# Side-chain changes in a minibinder against a Lachnospiraceae carrier domain protein

The starting design was a helical minibinder of 92 residues, modelled with its third and fourth helices against a largely helical patch of the target. That target was a carrier domain-containing protein from a Lachnospiraceae bacterium, possibly represented here by a single domain. All structures and binding outcomes came from prediction, and none was measured.

Target sequence: MEKEKIKEKLAELIKEVMPEVDEDIKFNVDIEQEYGVNSISIIKLIIAIEKAFEVDFSDYELALDNYSTFDDVVNSIANKLDDLD

Starting design: PSEEEIIELLKEYAKREEIRKLFKEAIRLRGELRDAEARGDEAEAERIENKILRAFKDILKLVTDEDMDKIVEYFKNMSPSEIADILEKVLN

Modelled complex:
Amino acid sequence: MEKEKIKEKLAELIKEVMPEVDEDIKFNVDIEQEYGVNSISIIKLIIAIEKAFEVDFSDYELALDNYSTFDDVVNSIANKLDDLD
Amino acid sequence: PSEEEIIELLKEYAKREEIRKLFKEAIRLRGELRDAEARGDEAEAERIENKILRAFKDILKLVTDEDMDKIVEYFKNMSPSEIADILEKVLN
Repeated sequence: MEKEKIKEKLAELIKEVMPEVDEDIKFNVDIEQEYGVNSISIIKLIIAIEKAFEVDFSDYELALDNYSTFDDVVNSIANKLDDLD
Repeated sequence: PSEEEIIELLKEYAKREEIRKLFKEAIRLRGELRDAEARGDEAEAERIENKILRAFKDILKLVTDEDMDKIVEYFKNMSPSEIADILEKVLN
């Protein structure tokens, strides 16, 4: 799946799961600083990603510290999908 | 939601054996975390914290979406150790 399609699908999930993130989602800004996303709410997003993309996140990947931007999340999804190929 | 409300909510879920096992796993891991911290083993402490978060994620996957939202809101500013503390109160 191309990264642009991953971004579109992820944006839909963010709007559904993280009401603190507004309608104009910026993928190249710091998630915590720009949107006030916390460590526990990122786990809720990860659960939604696992369902929608049929991928798994490891224990290490659950911490908010691993993700500066939503582009980092897109890259993680893309890598996992490439591994399934 | 208040601590009392979250404990009552989680008590209902803890009736399910698979969820109760996850509560017990998080509590056991908190004990291991304390031991690693006492040794100054920061790398092991971080690994254990991530395992507690994994148990918490697995619990969230077994609740309704409405209850997940309430649980996430309550725990949003808590450390893995603090999460395990609340889960222990549910079992006691």

Target I40, I43 and I47 formed a hydrophobic centre. From binder helix 3, F56 lay against target I40, L53 against I43 and L60 against I47. Binder K57 stretched across target I43, I47 and L62 and formed a salt bridge with E50, while binder K61 touched I47 and also paired with E50. Binder N50 and R54 met target D59, with R54 forming a salt bridge and reaching L62. From helix 4, M68 contacted target K44 and I47, V72 contacted I40, S41 and K44, and D69 paired with K44.

Each step was made on, and compared with, the best design so far, called the reference. All changes were in the binder.

Step 1. The loop change M78→I underperformed the starting design in silico. Both side chains only grazed target I40. Elsewhere, binder R54 and K57 gained salt bridges with target D56, but binder N50 and V72 lost contact with target D59 and I40, respectively, and binder E46 approached the like-charged target D65. The cost may therefore have been indirect.

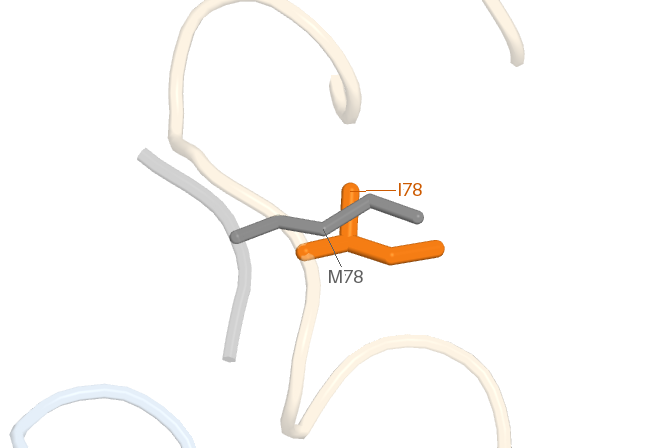
M78→I is shown with no target residue near enough to draw; close-ups colour the old side chain gray, the new one orange and target residues blue. Throughout, dashed lines are the polar contacts of just the one model drawn; the text goes by what most predictions agree on, which may be fewer bonds.

Step 2. K57→Y and K61→A, made together in helix 3, were strongly disfavored by the calculation. Tyrosine kept the contacts with target I43, I47 and L62 and hydrogen-bonded to E50, while alanine scarcely reached I47. Binder D65 gained a salt bridge with target K51, and binder K76 a backbone hydrogen bond with target N38. Losing the charge pairing at E50 may have outweighed these gains, although the effects of the two changes could not be separated.

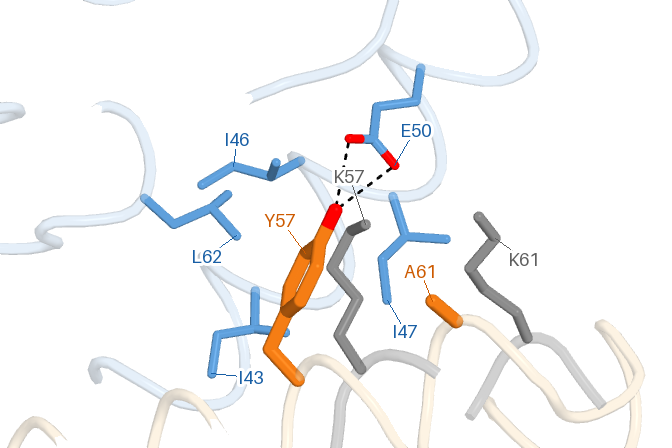
K57→Y and K61→A are shown with target I43, I46, I47, E50 and L62.

Step 3. With K57→Q alone, the design was predicted to bind far more weakly. Glutamine still lay across target I43, I47 and L62, but its neutral amide could not form the salt bridge with E50. That loss probably contributed, as may the lost contacts of binder N50 and V72 with target D59 and I40.

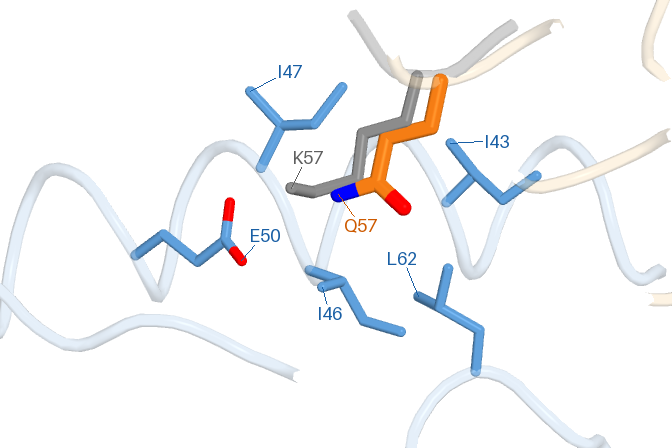
K57→Q appears beside target I43, I46, I47, E50 and L62.

Step 4. L60→K, in helix 3, underperformed by a wide margin in silico. Leucine had rested on target I47, and the variant could not be placed on the target with confidence. A plausible cause was the cost of burying a charge against a hydrophobic surface.

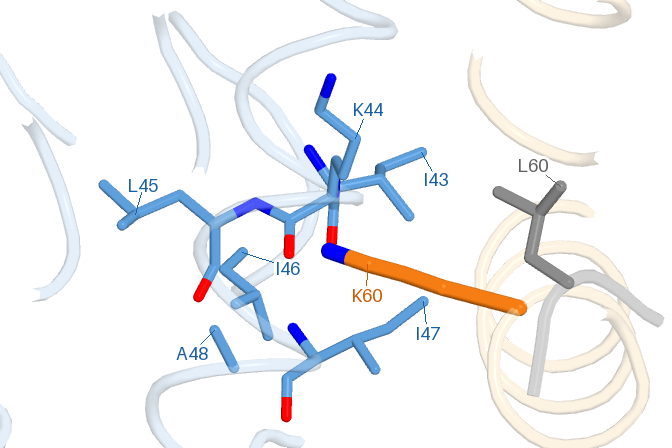
L60→K is overlaid on the earlier design's pose, with target I43 through A48.

Step 5. The calculation ranked R47→L, in helix 3, about level with the reference. Neither arginine nor leucine made a lasting target contact, which may explain why removing the charge mattered little. The change was not kept.

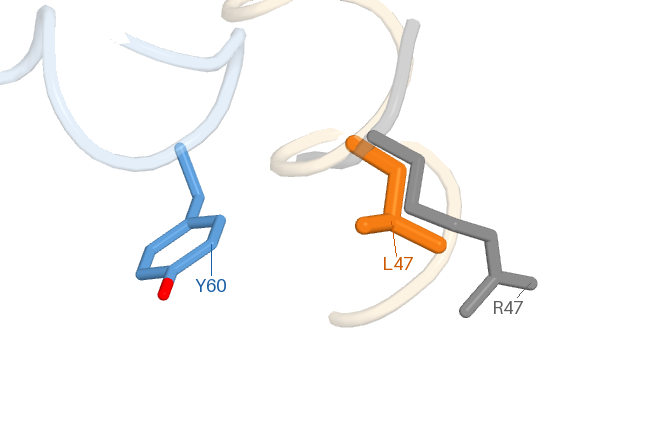
R47→L is drawn with target Y60.

Step 6. K57→N was heavily disfavored by the calculation. No reliable binding arrangement emerged, so the new contacts could not be read. Short, polar asparagine was presumably a poor substitute for a lysine that both covered hydrophobic surface and reached target E50.

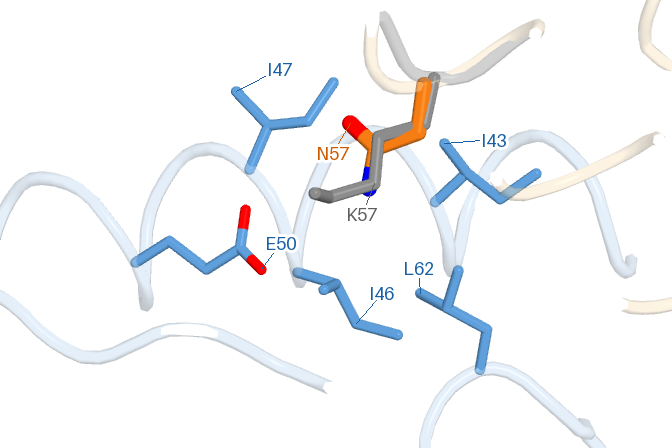
K57→N is shown among target I43, I46, I47, E50 and L62.

Step 7. The K57→A variant was predicted to bind more weakly. Alanine retained contact with target I47 but gave up I43, L62 and the salt bridge with E50, the likely source of the penalty. Binder K51 also replaced R54 as the charge partner of target D59. The contacts did not explain why alanine cost less than glutamine.

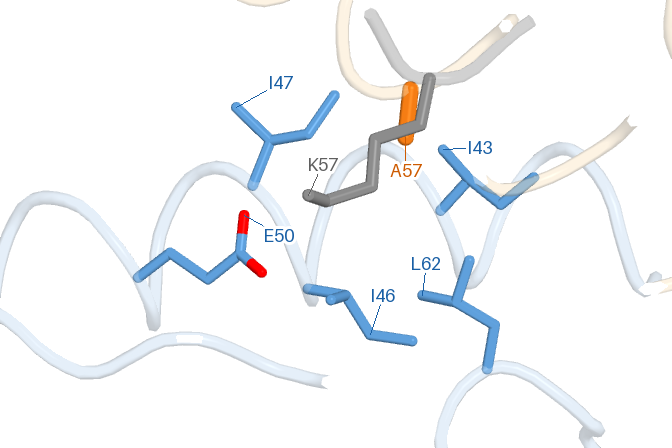
Target I43, I46, I47, E50 and L62 are drawn around K57→A.

Step 8. K51→H, in helix 3, left predicted binding essentially unchanged. Lysine and histidine each only brushed target D59, consistent with a peripheral position. The starting design remained the reference.

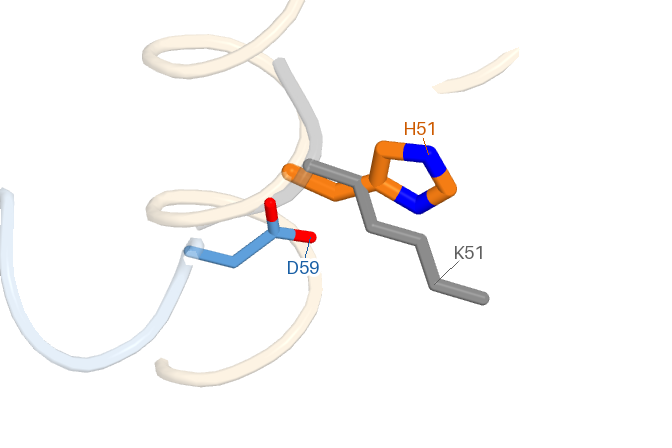
Binder K51→H appears with target D59.

Step 9. K57→L markedly underperformed in silico. Leucine preserved the contacts with target I43, I47 and L62 and added I46, but could not pair with E50. Binder R54 left target D59 to pair with E50 instead, and binder F56 lost its contact with target I40. Extra hydrophobic contact apparently did not compensate for this rearrangement.

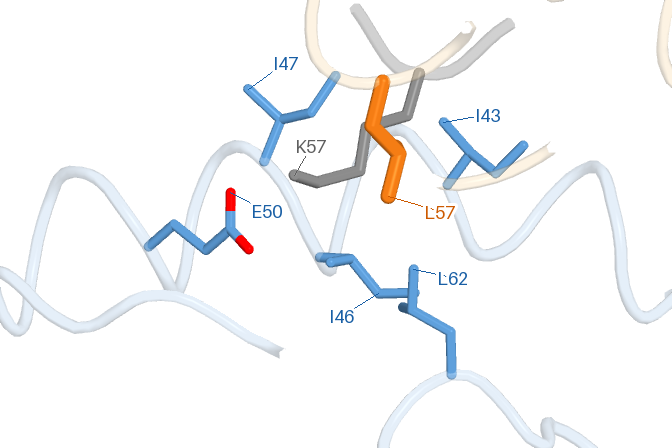
K57→L is shown against target I43, I46, I47, E50 and L62.

Step 10. The loop change N77→G outperformed the starting design in silico. Asparagine had made no persistent target contact, whereas glycine lightly touched target N38 and I40. Glycine permits backbone angles that other residues resist and may have let the loop settle closer. This variant became the reference.

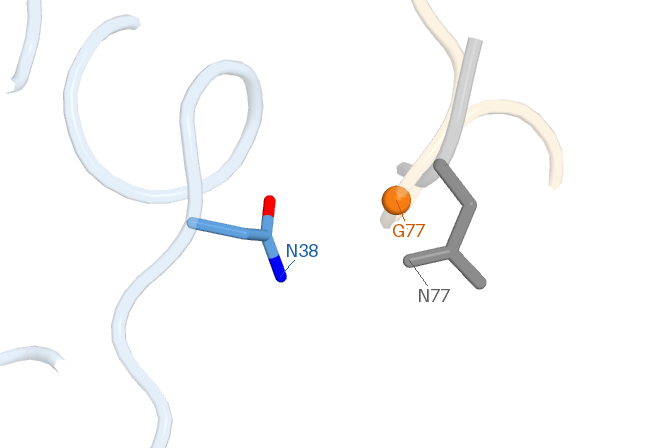
N77→G is drawn with target N38.

Step 11. With F56→S in helix 3, the design was predicted to bind more weakly than the new reference. The aromatic ring had covered target I40, while the small, polar serine only skimmed I43. Binder L53 gained contacts with target L62 and A63, but these seemingly did not replace the lost hydrophobic cover.

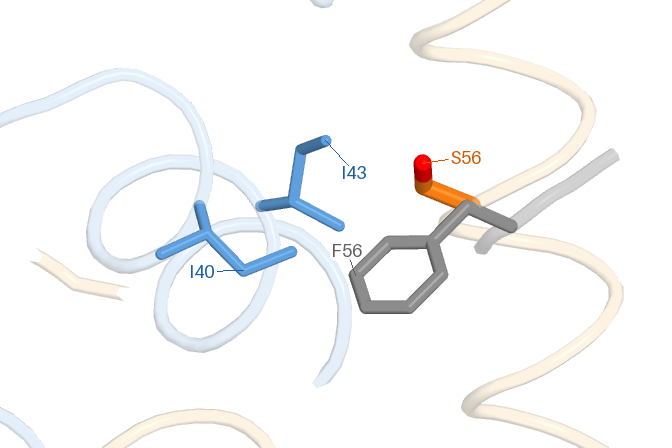
F56→S appears beside target I40 and I43.

Step 12. The calculation strongly disfavored K57→R. Arginine kept the contacts with target I43, I47 and L62 and the salt bridge with E50, and it added a hydrogen bond to the backbone of target F57. The contacts thus did not account for the result. Positive charge alone was insufficient, and the broad guanidinium group may have fitted less well than lysine's slender tip.

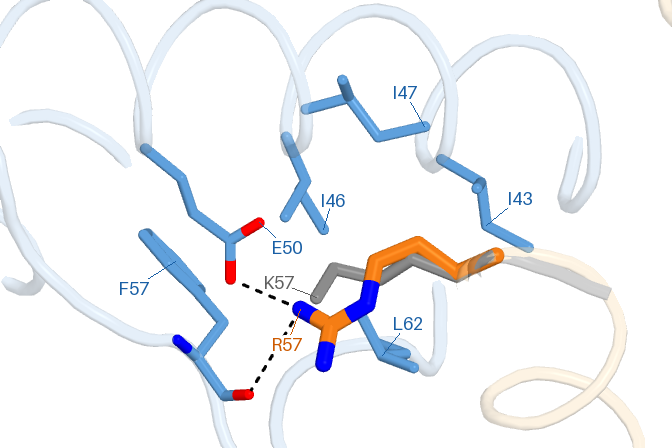
K57→R is shown with target I43, I46, I47, E50, F57 and L62.

Step 13. K76→S, next to G77 in the loop, was favored by the calculation. Both residues made only glancing contact with target N38 and I40, leaving the cause unclear, although a smaller side chain may have been easier to accommodate there. The new reference carried S76 and G77.

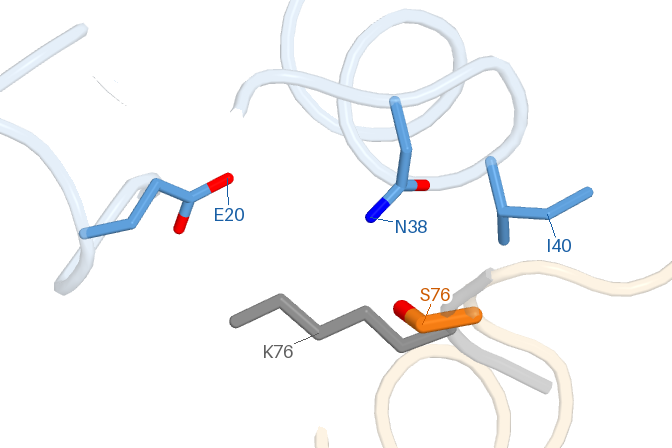
K76→S is drawn with target E20, N38 and I40.

Step 14. K51→H, repeated on this reference, again made no appreciable difference in silico. Contact with target D59 stayed marginal with either residue, and lysine was retained.

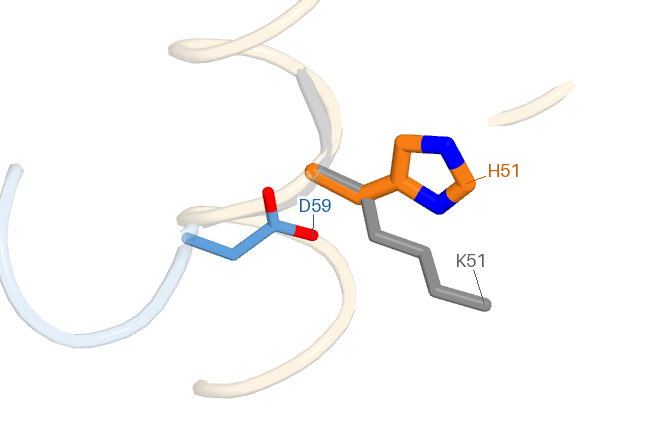
Target D59 is shown beside binder K51→H.

Step 15. D65→N, in binder helix 4, was predicted to bind about as tightly as the reference. Aspartate had been just within reach of target K51, and asparagine made no stable contact. So loose an encounter between opposite charges probably contributed little, and the change was not carried forward.

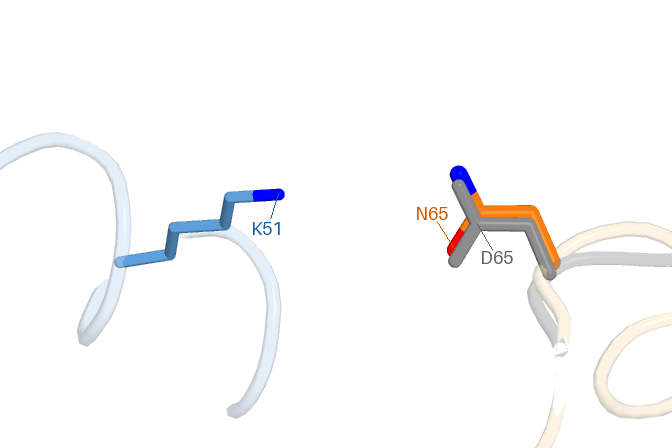
Binder D65→N appears with target K51.

Step 16. The calculation was indifferent to K11→R in helix 1. The change conserved the positive charge at a position where neither residue engaged the target, and the reference stood.

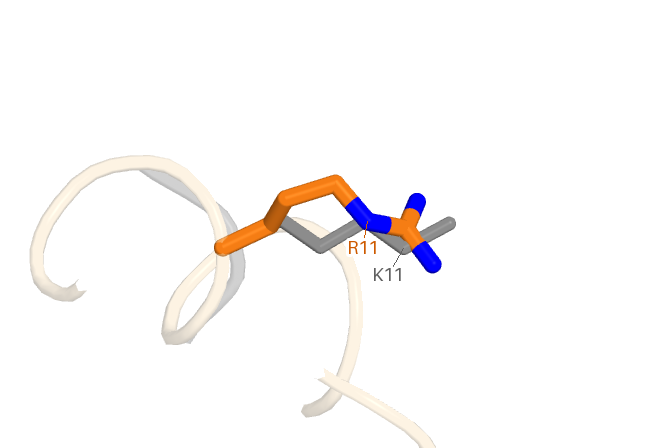
K11→R is shown with no target residue close enough to draw.

Step 17. N50→L in helix 3 and I83→V in helix 5 together outperformed the reference in silico. Leucine kept the contact with target D59 and added A63, whose methyl group suits a nonpolar partner. Valine, like isoleucine before it, only grazed target I40. The added contact was a possible explanation, but neither change was tested alone. Both were kept.

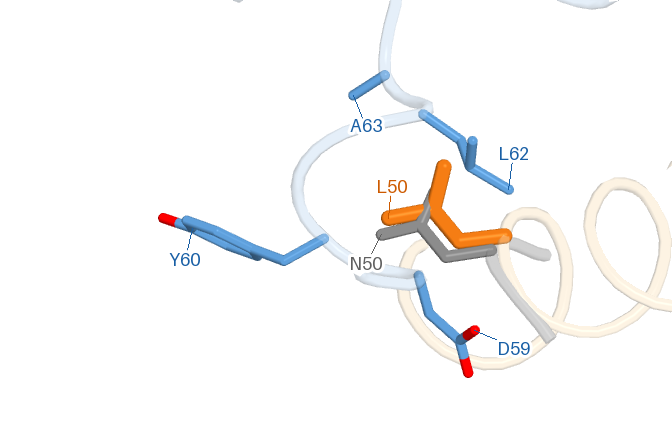
N50→L is shown with target D59, Y60, L62 and A63.

The best design overall came from step 17 and combined N50→L, K76→S, N77→G and I83→V. It was predicted to bind far more tightly than the starting design. Its interface was modelled with confidence, although binder E46 lay near the like-charged target D65.

Final design: PSEEEIIELLKEYAKREEIRKLFKEAIRLRGELRDAEARGDEAEAERIELKILRAFKDILKLVTDEDMDKIVEYFSGMSPSEVADILEKVLN

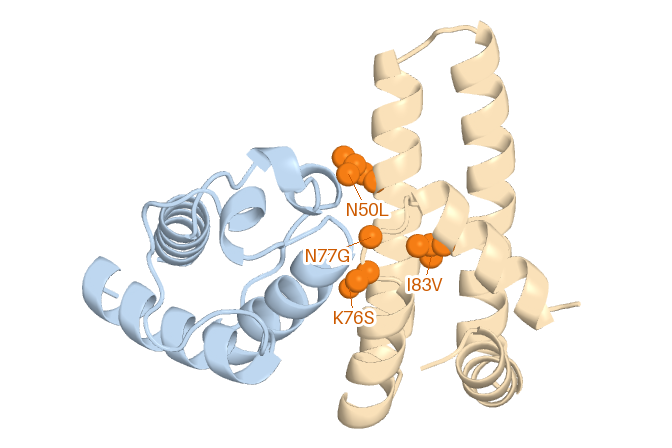
The final complex is shown with the target in pale blue, the binder in pale orange and the side chains that differ from the start as orange spheres.

For this target, the predictions favored hydrophobic cover over I40, I43 and I47, bordered by charge partners for K44, E50 and D59. Binder position 57 called for lysine, probably because its slim aliphatic chain crossed the hydrophobic patch while its amine reached E50. Phenylalanine was preferred to serine at 56, and leucine to lysine at 60. Binder R54 and D69 supplied salt bridges to target D59 and K44, and binder K61, M68 and V72 added contact around target K44 and I47, though none of these was changed on its own.

At the edge of the interface, the predictions favored small residues at binder loop positions 76 and 77, and leucine at 50 together with valine at 83. They argued against isoleucine at 78, a small polar residue at 56, a positive charge at 60 and every replacement tried for K57, including arginine.